The target was a SprT-like domain-containing protein from Gammaproteobacteria, possibly a single domain of it. Its binding site combined exposed strands with nearby loops rich in lysine and arginine. Nothing here was measured in the laboratory: all structures and binding effects were computational predictions.

Target sequence: MKLNDFEVLVSKPVYEKLVVEYGFLKQWRIDFDHAKKRAGMCQLEGKKISLSRHHISQNSVEMVTDTLLHEYAHAIAFELYQERGHGIVWQKIALTIGAKPKATGRFNLPDAPWALVHQCPKSKNIELLAYRYRRNKKITQFFLIGKPETKGELQYLSRDEYEAHLFLKSQTS

Starting 76-residue minibinder: QALILTKEERKNMSDEQIISLLKNAAYDEEDEDDEDVPYAILIVGDYVIDVIVDEDGNIIKLLSDIFEDKKGNIIY

The two are predicted to dock like this:
Amino acid sequence: MKLNDFEVLVSKPVYEKLVVEYGFLKQWRIDFDHAKKRAGMCQLEGKKISLSRHHISQNSVEMVTDTLLHEYAHAIAFELYQERGHGIVWQKIALTIGAKPKATGRFNLPDAPWALVHQCPKSKNIELLAYRYRRNKKITQFFLIGKPETKGELQYLSRDEYEAHLFLKSQTS
Amino acid sequence: QALILTKEERKNMSDEQIISLLKNAAYDEEDEDDEDVPYAILIVGDYVIDVIVDEDGNIIKLLSDIFEDKKGNIIY
Repeated sequence: MKLNDFEVLVSKPVYEKLVVEYGFLKQWRIDFDHAKKRAGMCQLEGKKISLSRHHISQNSVEMVTDTLLHEYAHAIAFELYQERGHGIVWQKIALTIGAKPKATGRFNLPDAPWALVHQCPKSKNIELLAYRYRRNKKITQFFLIGKPETKGELQYLSRDEYEAHLFLKSQTS
Repeated sequence: QALILTKEERKNMSDEQIISLLKNAAYDEEDEDDEDVPYAILIVGDYVIDVIVDEDGNIIKLLSDIFEDKKGNIIY
């Protein structure tokens, strides 16, 4: 959608709907940022919701509306229950106000294709650190903070290779 | 270089406090190639964050404007 249409098509309708039941939302503000992959963010201490200009420009009114409702669900969960994150309180509020109760802000995302792992040089044991959408080409220069000996011990496997490793280990141990 | 989060500050903060500070930190892709400091991975709760540290272990730069969990989901 066009950024200039955001207030009329998204922000004002959502706010007017929610403020009737959640009057404390009058203290919250909406701002814009230049995040390329993050759709939105809720800054609880500052009572600020920040939305990506890229997300707004690249997505439909419906998708941008869902992003804003997602962030308002965080604001409501915090104001009423002092709850943070995407737990059951957030999920119930999201359903109530019409947001999707998922922790992620991307719809129809594939599983992340890469496994970032640490391999112990002595035992050869592989530990999963995270699944990732991108590999860092400089991964051999990385170390775990607090464990400088891990420099050069980190690598990416494909998700399929890592999950095959887990399957074989479970059968042979 | 502006410090984002010192090693000492990090020791005295909860996971939630660390994440809140890092979410407010500026990200600048343009400086990535000019750095001689070590690349590191910070694991804080369910977040795995690529950073640059100085020689004292202070975080001086984030290498991403997104936070991914251990499953690769993007967290808002």

Initially, the binder's first strand paired with the target's backbone at Phe143 and Ile145, while its second lay against target Ala130 and Arg132. Each variant mutated the binder and was compared with the parent sequence, the best design up to that point.

## Position 57

Glycine 57 to glutamate came out ahead in the prediction. Glycine had made no lasting contact from the third strand, whereas glutamate rested against target Phe143 and Ile145 and hydrogen-bonded to the backbone of Gly146. This added reach probably outweighed the loss of binder Val53 and Ile59 contacts with target Ile145. The mutation was kept.

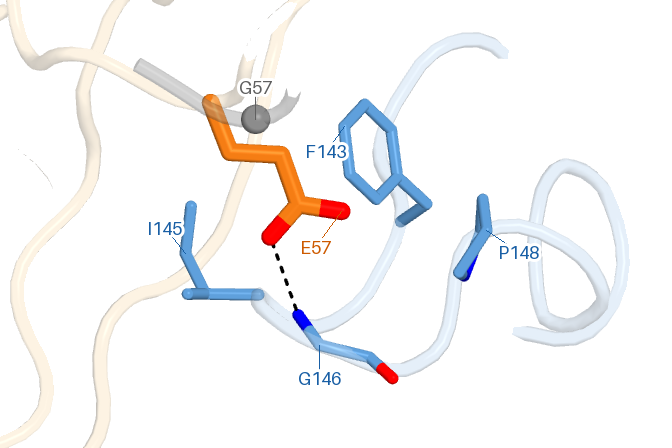
Glycine 57 to glutamate near target Phe143, Ile145 and Gly146, with the old residue gray, the new one orange and the target's residues blue. Here and below, any dashes link polar atoms that lie close in one sampled model; a bond that most other predictions lack is treated as absent in the text.

## Positions 23, 26 and 36

With lysine 23 to leucine, alanine 26 to glycine and aspartate 36 to asparagine, predicted binding was improved. Leu23, in the second helix, met target Ala103 and Thr104, a plausible nonpolar fit where the parent's lysine had held no steady contact. The two loop positions stayed disengaged. The binder also shifted, gaining salt bridges to target Arg106 and Arg134, so no single mutation could be credited. All three were carried forward.

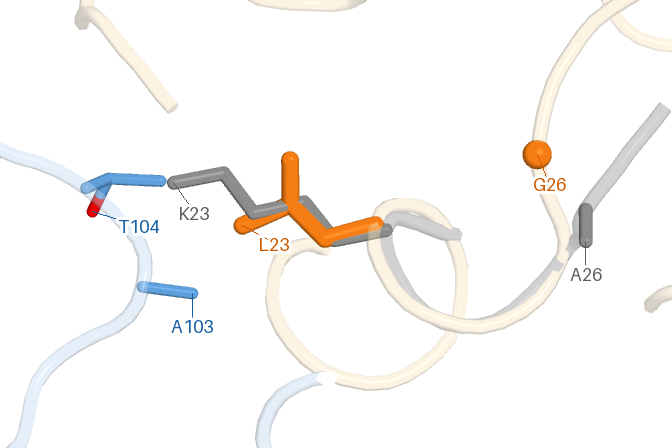
Lysine 23 to leucine and alanine 26 to glycine, shown with target Ala103 and Thr104 and the old binder laid onto the new pose.

## Position 40

Alanine 40 to valine came out far behind in the prediction. Both side chains touched target Phe143 and Ile145, but binder Val53 now lost target Phe143, and contacts with target Ala103 and Arg106 disappeared. The branched side chain may have been too bulky where the strands paired. Alanine stayed.

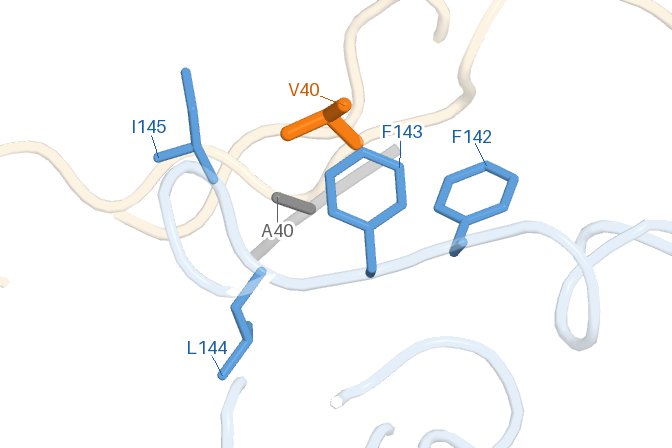
Alanine 40 to valine beside target Phe142 through Ile145.

## Position 70

Lysine 70 to arginine left predicted binding essentially unchanged. The loop lysine had grazed target Tyr131, and arginine only brushed the stretch from Glu127 to Tyr131. Neither positive side chain appeared to find a firm partner, and the parent sequence was retained.

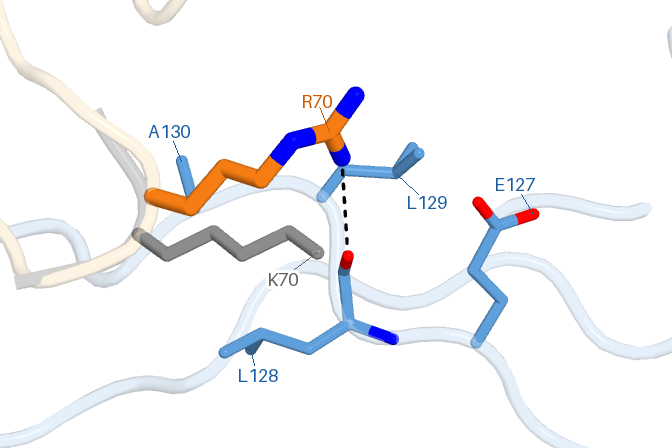
Lysine 70 to arginine alongside target Glu127 through Ala130.

## Positions 29, 35 and 53

Combining glutamate 29 to aspartate, glutamate 35 to arginine and valine 53 to alanine greatly reduced predicted binding. In the parent sequence, Glu29 had formed a salt bridge with target Arg134, Val53 had touched target Phe143, and Glu35 had been free. Shortening two contacting side chains may have mattered, but the variant could not be placed reliably, leaving the cause unresolved. It was discarded.

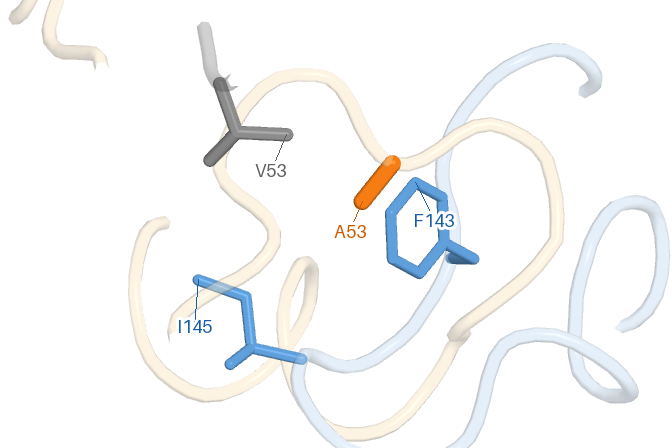
Valine 53 to alanine near target Phe143 and Ile145, with the variant laid onto the earlier design's pose.

## Positions 31, 39 and 41

Predicted binding was about the same after aspartate 31 to glutamate, tyrosine 39 to leucine and isoleucine 41 to leucine. On the first strand, Leu39 lost tyrosine's hydrogen bond to target Lys138, while Leu41 additionally reached target Leu116 and Leu154. Both preserved the backbone pairing, and loop position 31 lost only glancing contacts. Gains and losses may have balanced, and none of the mutations was kept.

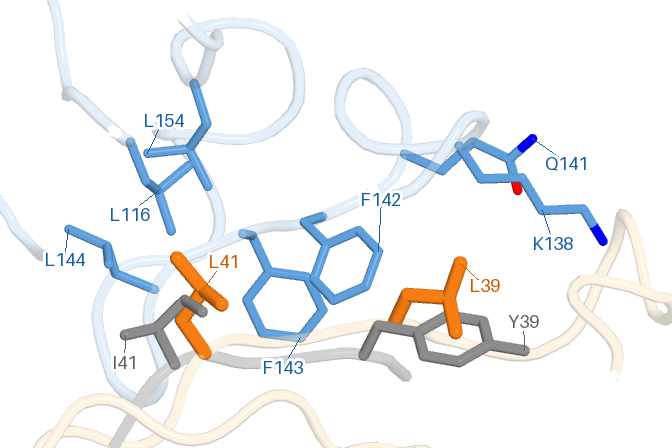
Isoleucine 41 to leucine and tyrosine 39 to leucine among target Leu116, Lys138, Phe142, Leu144 and Leu154.

## Positions 39, 68 and 75

Tyrosine 39 to tryptophan, glutamate 68 to tryptophan and isoleucine 75 to valine together came out behind in the prediction. Trp39 lacked the hydrogen bond to target Lys138. Trp68, on the fourth strand, gained contact with target Tyr131 and Tyr133 but gave up salt bridges to Lys37 and Arg132. Val75 touched only target Thr104, whereas isoleucine had spanned Lys37 through Ala39, Phe107 and Leu109. The added aromatic bulk apparently did not offset these losses, and the variant was dropped.

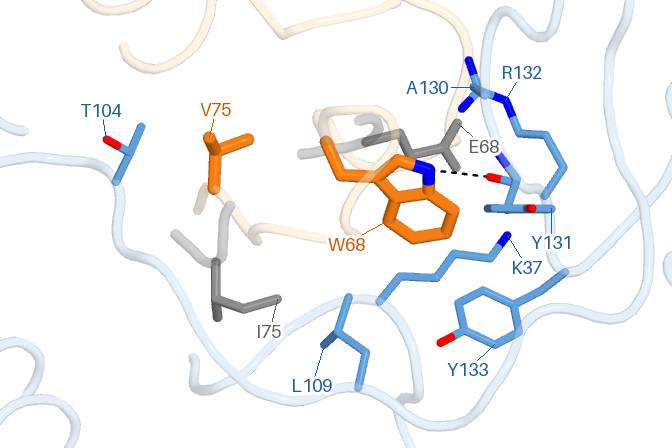
Glutamate 68 to tryptophan and isoleucine 75 to valine near target Lys37, Thr104, Tyr131 and Arg132.

## Positions 10, 68 and 75

Arginine 10 to valine, glutamate 68 to glutamine and isoleucine 75 to methionine left predicted binding roughly level. Position 10 lost a faint contact with target Ile145, Gln68 traded its salt bridges for contact with target Tyr131, and Met75 moved to target Gly105 and Arg106. Those salt bridges therefore seemed dispensable, which cautioned against blaming them alone for the previous result. The parent sequence stood.

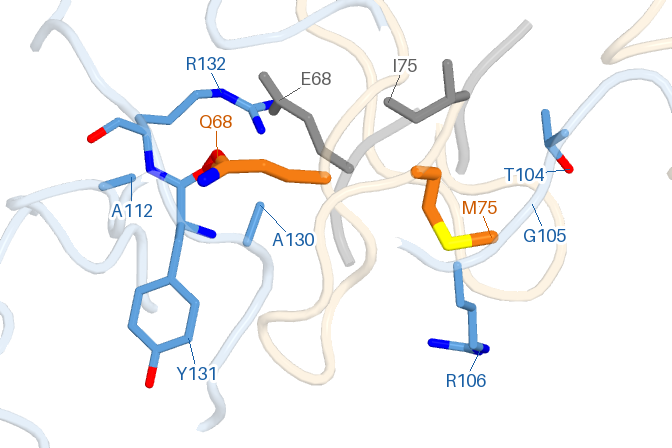
Isoleucine 75 to methionine and glutamate 68 to glutamine near target Gly105, Arg106, Tyr131 and Arg132.

## Positions 10, 28 and 49

The variant with arginine 10 to tyrosine, aspartate 28 to threonine and isoleucine 49 to phenylalanine came out ahead in the prediction. From the first helix, Tyr10 settled against target Ile145, which arginine had only skimmed; an aromatic ring plausibly suited that nonpolar side chain. Position 28 stayed free, and position 49 still grazed target Arg132. Elsewhere, binder Asn24 bonded to the backbone of target Gly87 and binder Glu30 engaged target Asn136 and Lys138, while salt bridges to target Arg106 and Arg134 were lost. The individual contributions were not separable, and all three mutations entered the parent sequence.

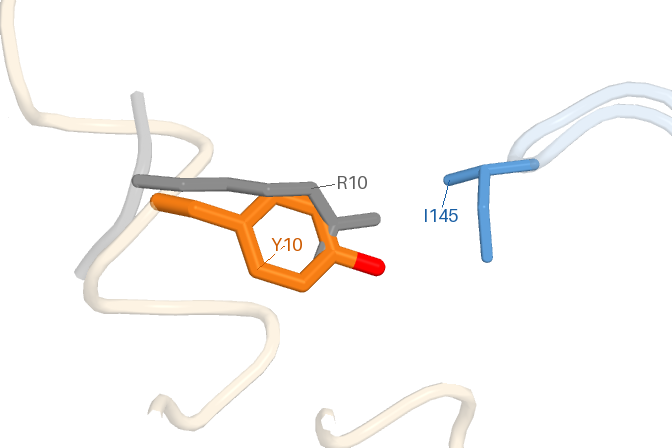
Arginine 10 to tyrosine beside target Ile145.

## Positions 23, 48 and 67

Predicted binding was reduced by leucine 23 to methionine, valine 48 to isoleucine and phenylalanine 67 to serine. Met23 let go of target His86 and Ala103. Ile48, on the second strand, kept target Ala130 but lost Leu129 and a backbone hydrogen bond to Arg132. Serine could not replace the ring that had covered target Ala130 and Arg132. The binder shifted, perhaps because several supports went at once, and the variant was set aside.

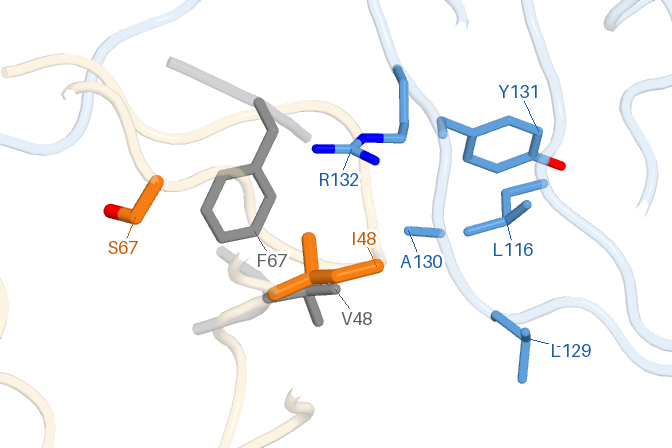
Valine 48 to isoleucine and phenylalanine 67 to serine opposite target Leu129 through Arg132.

## Positions 40, 53 and 67

Alanine 40 to valine, valine 53 to phenylalanine and phenylalanine 67 to threonine fell far behind in the prediction. No trustworthy complex emerged. In the parent sequence, positions 40 and 53 had both touched target Phe143, so enlarging them could have crowded it, while threonine removed the ring beside target Arg132. Val40 alone had already caused a large predicted loss, so the other mutations could not be judged. None was kept.

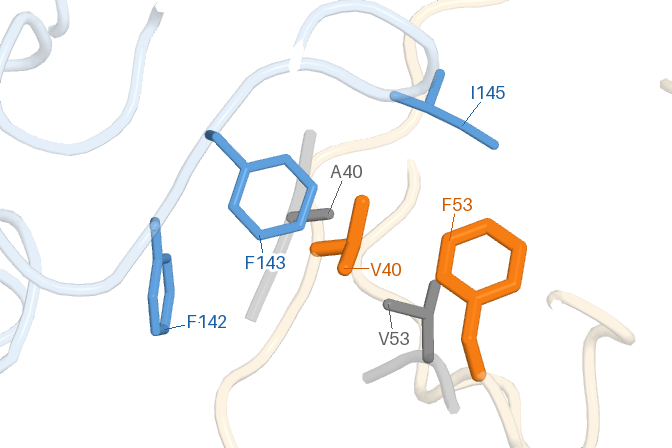
Alanine 40 to valine and valine 53 to phenylalanine near target Phe142, Phe143 and Ile145.

## Positions 24, 48 and 66

Asparagine 24 to histidine, valine 48 to aspartate and isoleucine 66 to leucine reduced predicted binding. His24 lost asparagine's hydrogen bonds to the backbone of target His86 and Gly87, and Leu66 left target Lys37 and Arg38. Asp48 gained a salt bridge to target Arg132 but lost its backbone bond there and its contact with Leu129. The new charge pair apparently could not compensate in the shifted complex, and the variant was rejected.

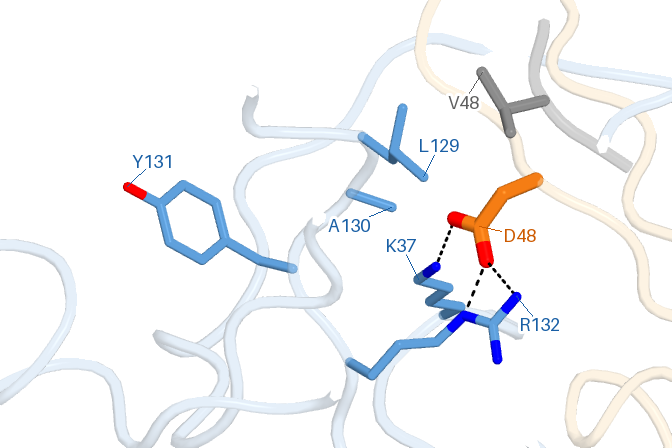
Valine 48 to aspartate near target Leu129, Ala130 and Arg132.

## Position 35

For glutamate 35 to proline, predicted binding was reduced. The loop glutamate had only brushed target Lys138 and Gln141, and proline made no lasting contact. However, binder Glu30 lost its salt bridge to target Lys138, suggesting that proline's rigid backbone had reshaped the loop. Glutamate remained.

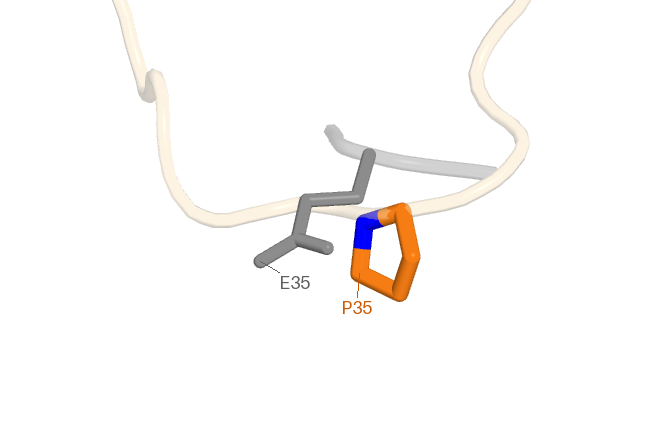
Glutamate 35 to proline, with the old binder laid onto the new pose and no target residue close enough to draw.

## Position 63

After leucine 63 to isoleucine, predicted binding was effectively unchanged. Leucine had held no steady contact, and isoleucine just reached target Asn136 and Phe142. This loop position seemed too peripheral for the swap to matter, so it was not adopted.

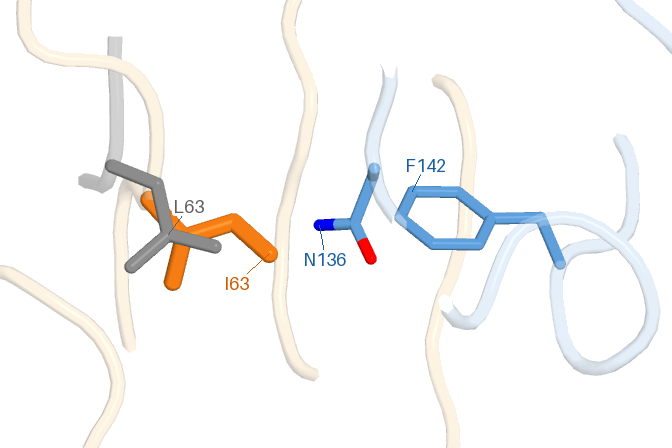
Leucine 63 to isoleucine near target Asn136 and Phe142.

## Positions 48, 65 and 66

Valine 48 to leucine, aspartate 65 to serine and isoleucine 66 to leucine came out far behind in the prediction. Leu48 kept target Leu129 but lost Ala130 and the backbone bond to Arg132. In the loop, Ser65 gave up a salt bridge to target Arg38, and Leu66 retained only target Lys37. Binder Asn24 also lost its hydrogen bonds. Several patches probably loosened together, and the variant was discarded.

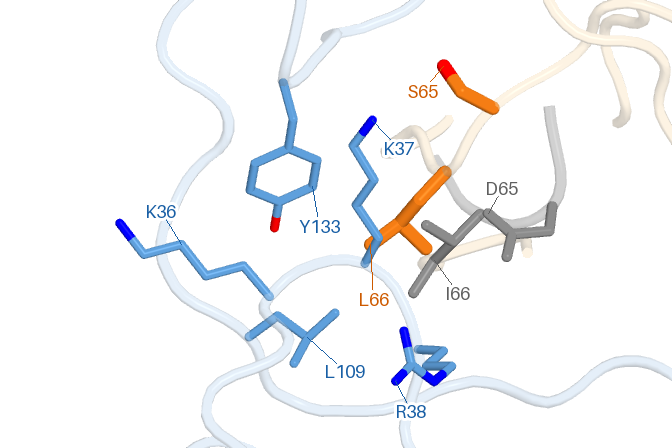
Isoleucine 66 to leucine and aspartate 65 to serine near target Lys36, Lys37 and Arg38.

## What the predictions favored

The best design carried Tyr10, Leu23, Gly26, Thr28, Asn36, Phe49 and Glu57. Its predicted binding was greatly improved over the start, with a confidently modelled interface.

Final sequence: QALILTKEEYKNMSDEQIISLLLNAGYTEEDEDDENVPYAILIVGDYVFDVIVDEDENIIKLLSDIFEDKKGNIIY

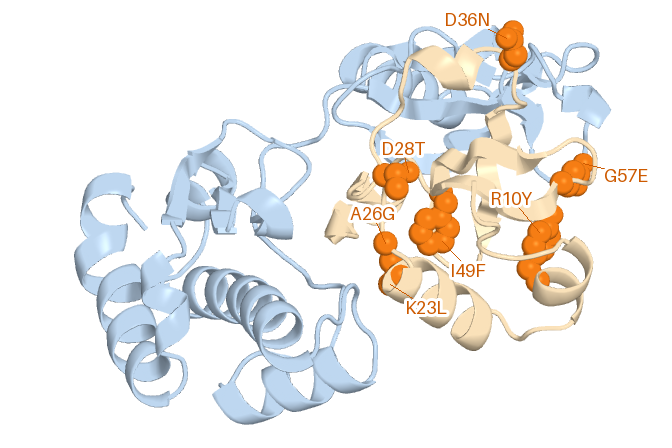
The whole final complex, with the target pale blue, the binder pale orange and side chains that differ from the start as orange spheres.

The predictions favored a binder strand at positions 39 to 41 paired with target Phe143 and Ile145, with small alanine at 40 and hydrophobic neighbors. Glutamate at 57 helped on its own. Tyrosine at 10 and leucine at 23 added nonpolar contacts, though each arrived with other mutations.

Binder Val48 and Phe67 covered target Ala130 and Arg132, Val53 met target Phe143, and Ile66 lay against target Lys37 and Arg38. Binder Asn24 supplied hydrogen bonds, while acidic Glu30, Asp50 and Asp65 paired with target Lys138, Arg132 and Arg38, respectively.

The clearest changes to avoid were valine at 40 and proline at 35. Every variant altering position 48, 53, 66 or 67 also came out behind in the prediction, always in combination, so the evidence tentatively favored keeping those hydrophobic side chains in their original size and shape.